# Mutating a minibinder against a tRNA nucleotidyltransferase

The binder covers a mostly helical surface of a gammaproteobacterial tRNA nucleotidyltransferase, where the N-terminal helix and a later stretch of chain present both acidic and hydrophobic side chains. Two helices of the 69-residue minibinder lie across it.

Target: MKDYLLSLLLDLDGIEQDPYYHPEGDALFHSLQVFQHAHQQSDQPLLWAAALFHDVGKACGSKEHDKVGADMLRGVLNERIVWLVEHHLDLLIAPSQTKRKLRKHSLQLKQLQQLRHWDLSGREFNAEVISPQQAITLLDPYFTQIVA

Starting binder: SPLDAFIRTYGYFKARVGESPGMRRRAIRTASAAVRYLEEARYDDPELARAAREAIPEFKRFIEEAKRM

Here is the predicted structure of the unmutated complex.
């Protein structure tokens, strides 16, 4: 299990990102920054894992990377993490529609808003980040919560 | 199941293995991680052990073929 999850993160190494948000350049570096924000600002391991793995689909290209990433994680990670990854672009693409659809699902909406916030925060060119191995080690005490 | 996820991820990279050394590397890495997991996890899950008997040789065959590319 950990080897598979580590492989997904290592597959992001050297993947270019959108020039507009470009200063970090590397999808792995971005994912580690988003994880660090989630780990520092939340006590919910499910959100830490969602932050860490949200972009794993970018290893296949940027098109629908939210859906592709969710497919890579389905049956491996907890269904809430998979749902957060699958929908992590919804507040970007259709913010009003998303808030309307989730008005009776306040926890899900709050979690998407938190993930969106961390996703935006994880774009510093000169940030110091832990390794992908260290990130997985921080998840290890909570593996029964975060695996499927 | 975890095996279904490994197959989907492997499939995403394998379909594009000819496009770049990067896609080939990712396909090999995924297949290798799947083999390691399945070889260990089958001790604890008889249904997974049965499915893994077919999947492990397929992953190993691909790894050998991809290294010759």
């Amino acid at each position: 299990m950990k080897d598979y999850l580590l492989s997904l993160l290592l597959d992001l190494d050297g993947i270019e990102q959108d020039p507009y948000y470009h200063p970090e350049g590397d999808a792995l570096f971005h994912s580690l920054q988003v994880f660090q924000h989630a780990h520092q600002q939340s006590d919910q391991p499910l959100l830490w894992a969602a932050a860490l793995f949200h972009d794993v689909g970018k290893a296949c290209g940027s098109k629908e990377h939210d859906k592709v990433g969710a497919d890579m994680l389905r049956g491996v990670l907890n269904e809430r993490i998979v749902w957060l990854v699958e929908h992590h672009l919804d507040l970007l693409i259709a913010p009003s529609q998303t808030k309307r659809k989730l008005r009776k699902h306040s926890l899900q909406l709050k979690q998407l808003q938190q993930l969106r916030h961390w996703d935006l925060s994880g774009r510093e060119f000169n940030a110091e980040v832990i390794s992908p191995q260290q990130a997985i080690t921080l998840l290890d005490p909570y593996f029964t919560q975060i695996v499927a | 199941s975890p095996l279904d996820a490994f197959i989907r991820t492997y499939g995403y990279f394998k379909a594009r293995v000819g496009e770049s050394p990067g896609m080939r590397r990712r396909a090999i890495r995924t297949a290798s991680a799947a083999v390691r997991y399945l070889e260990e996890a089958r001790y604890d899950d008889p249904e997974l052990a049965r499915a893994a008997r077919e999947a492990i040789p397929e992953f190993k065959r691909f790894i050998e073929e991809a290294k010759r590319m």

All structures and binding changes here come from computation on predicted interfaces, not from measurement. Each mutant is made from and compared with the template, meaning the best design so far. Mutations always refer to the binder.

## Around the target's Asp11

The first mutant combines S1N and R26Y. Binder Ser1 grazes target Arg74 and Gly75, while binder Arg26 rests on target Asp11 and hydrogen-bonds to its backbone and that of Ala59. The predicted call is strongly unfavorable. No reliable pose emerges. Losing the arginine's bonds is a plausible cause, but neither mutation is tested alone.

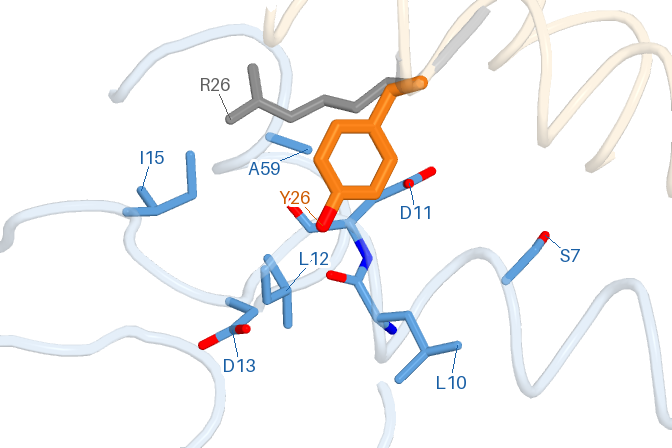
R26Y overlaid on the template's pose near target Asp11 and Ala59, with the old side chain gray, the new one orange and target residues blue. Only one of the repeated predictions is pictured each time, with dashes for its possible hydrogen bonds; the description keeps to bonds found in a majority of the models.

F13Y alters a ring that lies against target Asp11, Ala59, Cys60 and Met72. Here the prediction is that binding holds. Tyrosine keeps those contacts and adds a hydrogen bond to Asp11, which may only repay the cost of stripping water from the hydroxyl. The template stays.

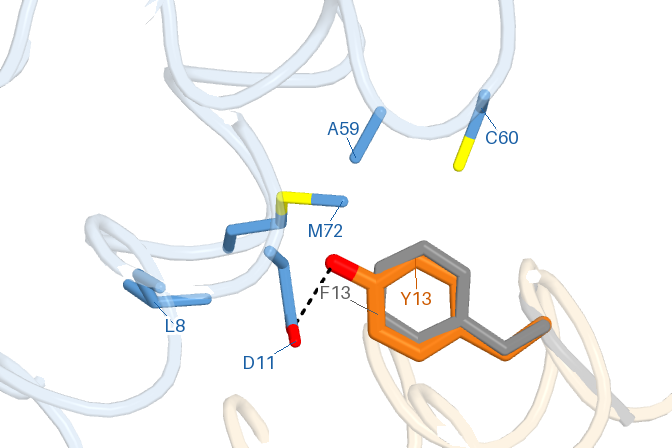
F13Y among target Asp11, Ala59, Cys60 and Met72.

A5Y comes with R29I. Binder Ala5 brushes target Tyr4, Asp71, Met72, Arg74 and Val76, while binder Arg29 lies along target Ser7 and Leu10 and forms a salt bridge with Asp11. Looking at the pair, the computed verdict is strongly unfavorable. The binder cannot be placed confidently. Crowding at position 5 or the missing salt bridge could be responsible.

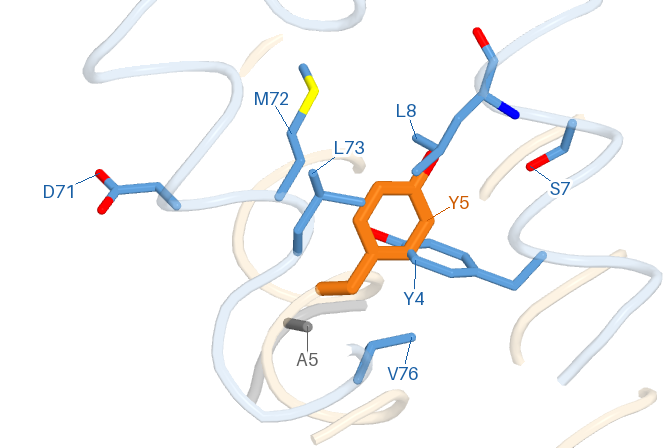
A5Y overlaid on the template's pose near target Tyr4, Met72 and Val76.

## The edges of the interface

F6Y and Y37R change the binder residues touching target Tyr4 and Met1, respectively. Given both, the model expects diminished binding. Tyr6 still meets Tyr4, but Arg37 finds no lasting partner, and binder Phe13 and Arg26 loosen their hold on target Asp11. Lost hydrophobic cover over Met1 may contribute.

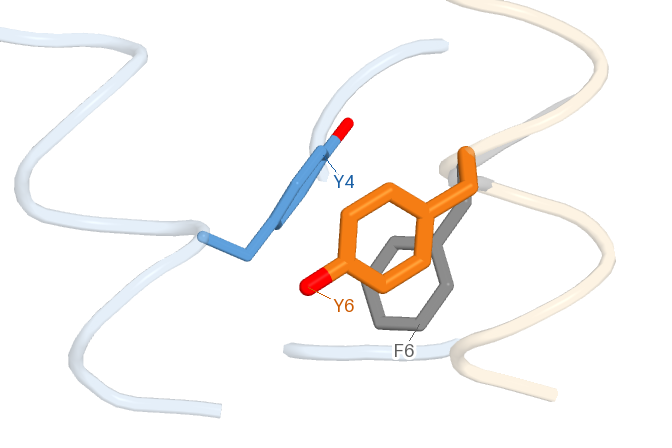
F6Y beside target Tyr4.

R8W replaces an arginine that leans on target Asp71 and hydrogen-bonds to the backbone of Asp71 and Arg74. The computed call is neutral, so the template stays. Tryptophan spreads over target Val68, Asp71 and Met72, while binder Tyr12 gives up Val68 and Asp71. The gains and losses seem to cancel.

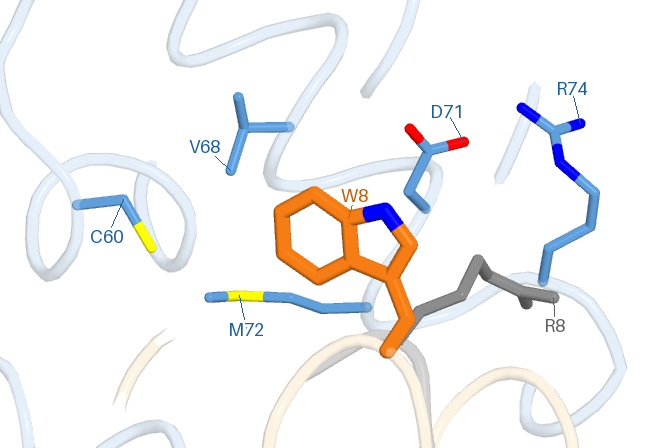
R8W near target Val68, Asp71, Met72 and Arg74.

## Along the binder's second helix

P21A and G22A sit at the start of the second helix, where neither original residue steadily touches the target. For this pair, predicted binding improves, and the mutant becomes the template. The alanines make no steady contact either, though binder Ala33 now reaches target Tyr4. Alanine favors helices more than proline or glycine does, so a firmer helix is a reasonable guess. The credit belongs to the two together.

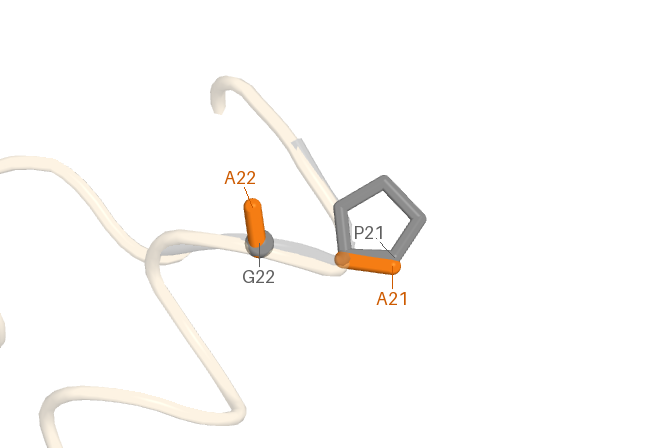
P21A and G22A, with no target residue close enough to draw.

R29Y changes only the arginine that spans target Ser7 and Leu10 and pairs with Asp11. The modelled verdict is strongly unfavorable. No trustworthy pose remains. Neither tyrosine nor the earlier isoleucine supplies a positive charge, suggesting that this spot needs a long, flexible, basic side chain.

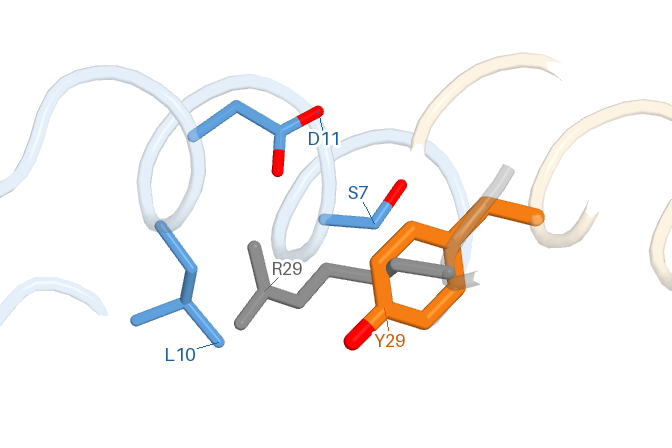
R29Y near target Ser7, Leu10 and Asp11.

## Across both binder helices

A5Y returns with Y12W. Binder Ala5 skims the patch around target Tyr4 and Met72, while binder Tyr12 covers target Cys60, Val68 and Asp71 and hydrogen-bonds to Asp71. Given these two, the model expects greatly diminished binding. It finds no convincing placement. Both side chains grow, and tryptophan lacks the hydroxyl, so either could be responsible.

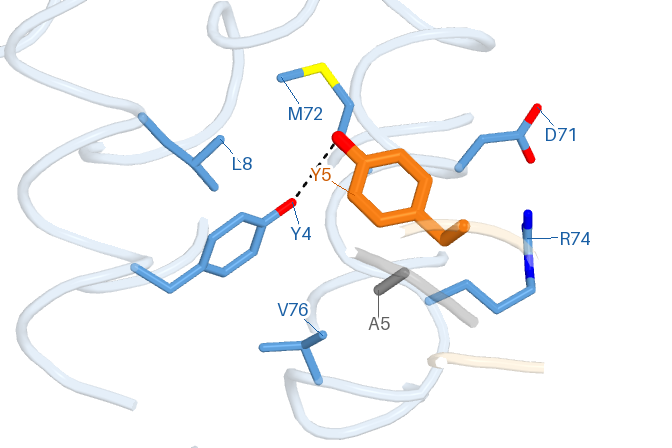
A5Y near target Tyr4, Leu8, Met72 and Val76.

R29F and R36Q replace the arginines paired with target Asp11 and Asp3, respectively. The predicted call is strongly unfavorable. The pose is again uncertain. Two salt bridges are removed at once, and since R29Y alone gives a similar result, the effect of Gln36 is unknown.

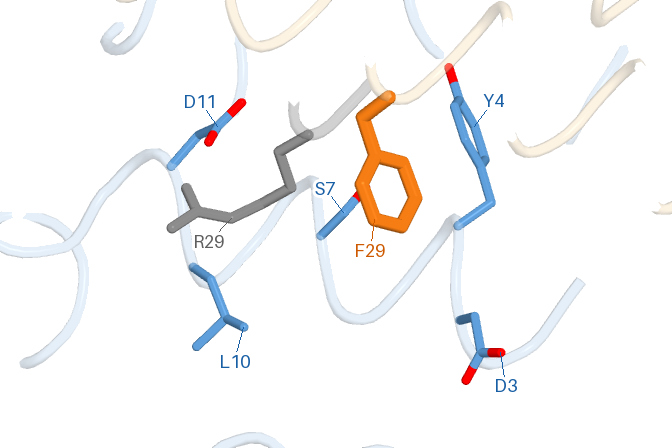
R29F near target Ser7, Leu10 and Asp11.

R8N shortens the side chain that bonds to the backbone of target Asp71 and Arg74. This time the computation says binding holds, and the template stays. Asparagine touches Asp71 without those bonds. With tryptophan also tolerated, they appear dispensable, perhaps because water readily replaces them.

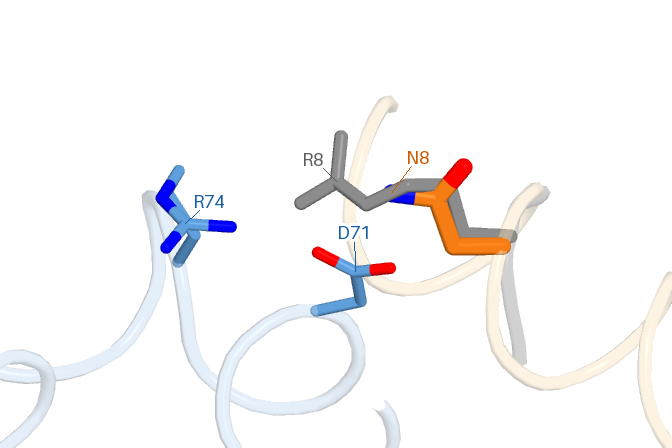
R8N beside target Asp71 and Arg74.

## Against the target's N-terminal helix

F6Y, now alone, adds a hydroxyl to the ring resting on target Tyr4. The computed verdict is unfavorable. The ring contact survives, but binder Ala33 leaves target Asp3 and binder Tyr37 leaves target Met1. The hydroxyl may disturb how the helices seat here, which could also account for the earlier loss with Y37R.

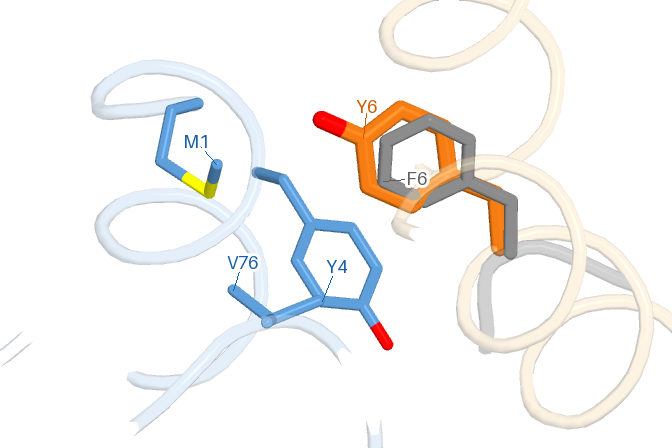
F6Y near target Met1, Tyr4 and Val76.

A33G removes a methyl group that fits against target Asp3 and Tyr4. Given this change, expected binding is diminished. Glycine makes no steady contact, binder Arg36 loses its salt bridge to target Asp3, and binder Arg29 slips off target Leu10. Poorer packing and a more flexible helix probably both matter.

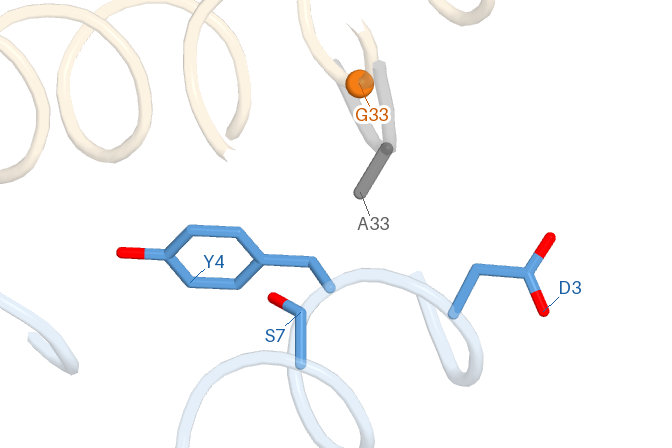
A33G near target Asp3, Tyr4 and Ser7.

## The Cys60 patch and the N-terminal corner

Y12S and R36E replace the ring over target Cys60, Val68 and Asp71 and the arginine paired with target Asp3. The modelled call is strongly unfavorable. Serine hardly reaches Cys60, and glutamate puts a negative charge near Asp3. Lost packing and repulsion are both plausible, and this mutant cannot separate them.

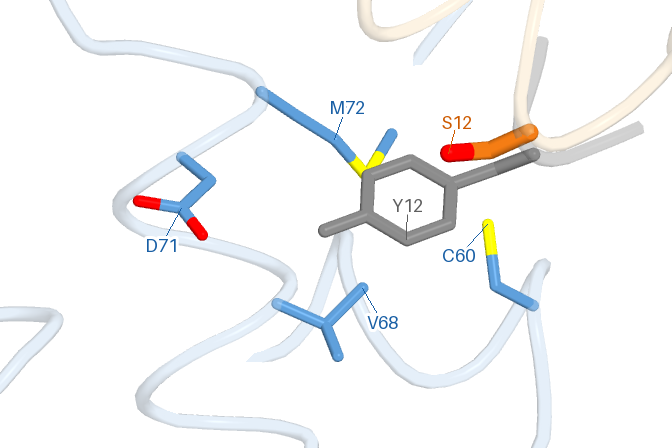
Y12S near target Cys60, Val68, Asp71 and Met72.

P2R and F6H alter the binder's contacts with target Met1 and Tyr4, respectively. For these, predicted binding worsens sharply. Neither new residue keeps a steady contact, and the pose shifts, pulling binder Phe13 off target Asp11 and binder Arg29 off target Leu10. This corner seems to prefer nonpolar partners, although the two effects are entangled.

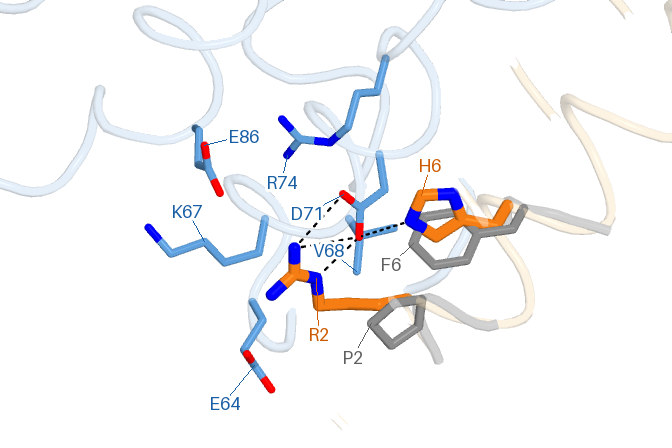
P2R and F6H, with the old binder overlaid on the new pose, near target Lys67, Val68, Asp71 and Arg74.

Y12E swaps out the tyrosine that covers target Cys60 and Val68 and bonds to Asp71. The predicted verdict is strongly unfavorable. Glutamate retains only Cys60. It offers less hydrophobic surface and brings an acid to an already acidic patch. Together with the serine and tryptophan mutants, this suggests that tyrosine's particular shape and hydroxyl suit the site.

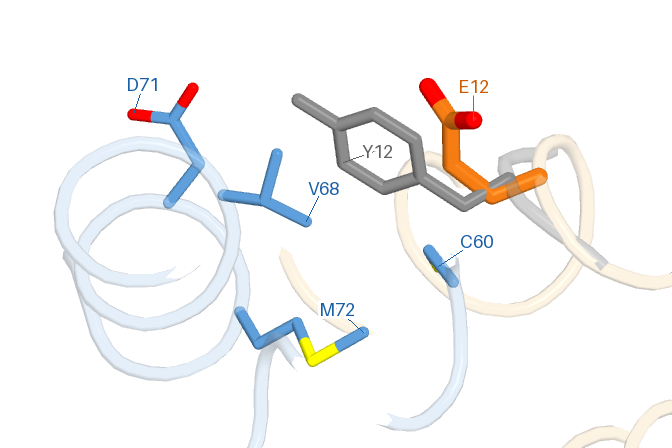
Y12E near target Cys60, Val68, Asp71 and Met72.

F13M replaces the ring lying against target Asp11, Ala59, Cys60 and Met72. Given methionine, the model expects improved binding, and this mutant becomes the template. Met13 keeps only Cys60, and binder Thr9 loses target Tyr4. However, binder Arg8 gains a salt bridge to target Asp71, binder Arg16 settles onto target Cys60, and binder Arg29 bonds to the backbone of target Leu10. A flexible side chain may let these neighbors seat better than either ring does, though the contacts alone do not explain the gain.

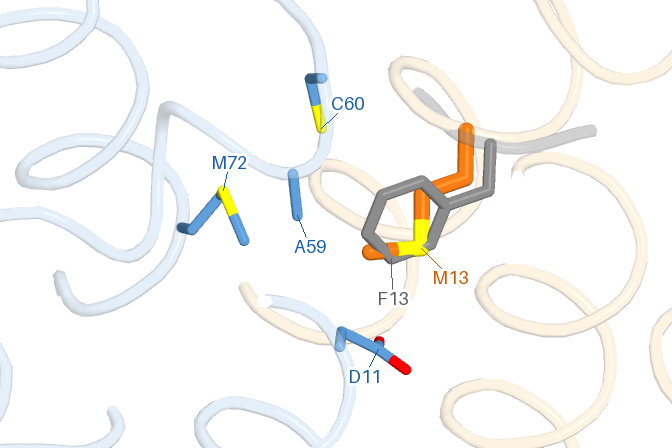
F13M among target Asp11, Ala59, Cys60 and Met72.

## What this surface wants

The best design carries P21A, G22A and F13M. It has a confidently modelled interface and is predicted to bind better than the starting binder.

Final binder: SPLDAFIRTYGYMKARVGESAAMRRRAIRTASAAVRYLEEARYDDPELARAAREAIPEFKRFIEEAKRM

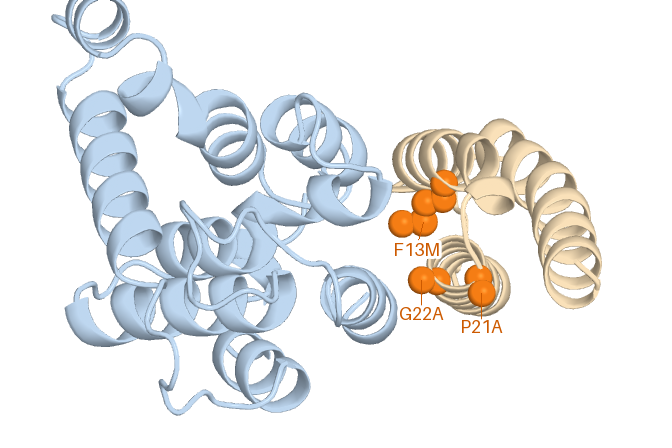
The final complex, with the target pale blue, the binder pale orange and the changed side chains as orange spheres.

The predictions favor basic side chains facing the target's acidic N-terminal helix. The clearest case is binder Arg29 at target Asp11. Binder Arg26 beside Asp11 and Arg36 at target Asp3 also look worth keeping, though neither is changed alone.

They also favor binder Tyr12 across target Cys60, Val68 and Asp71, methionine beside it at position 13, and Phe6 and Ala33 against target Tyr4. On weaker evidence, binder Pro2 and Tyr37 provide useful cover for target Met1. Binder position 8 tolerates varied chemistry, and the alanine pair at 21 and 22 helps without steady target contact.

The changes to avoid, by these predictions, are uncharged residues at binder position 29, acids facing the target's aspartates, more polar rings at 6 and glycine at 33. Bulk at position 5 is also suspect, although it only appears alongside other mutations.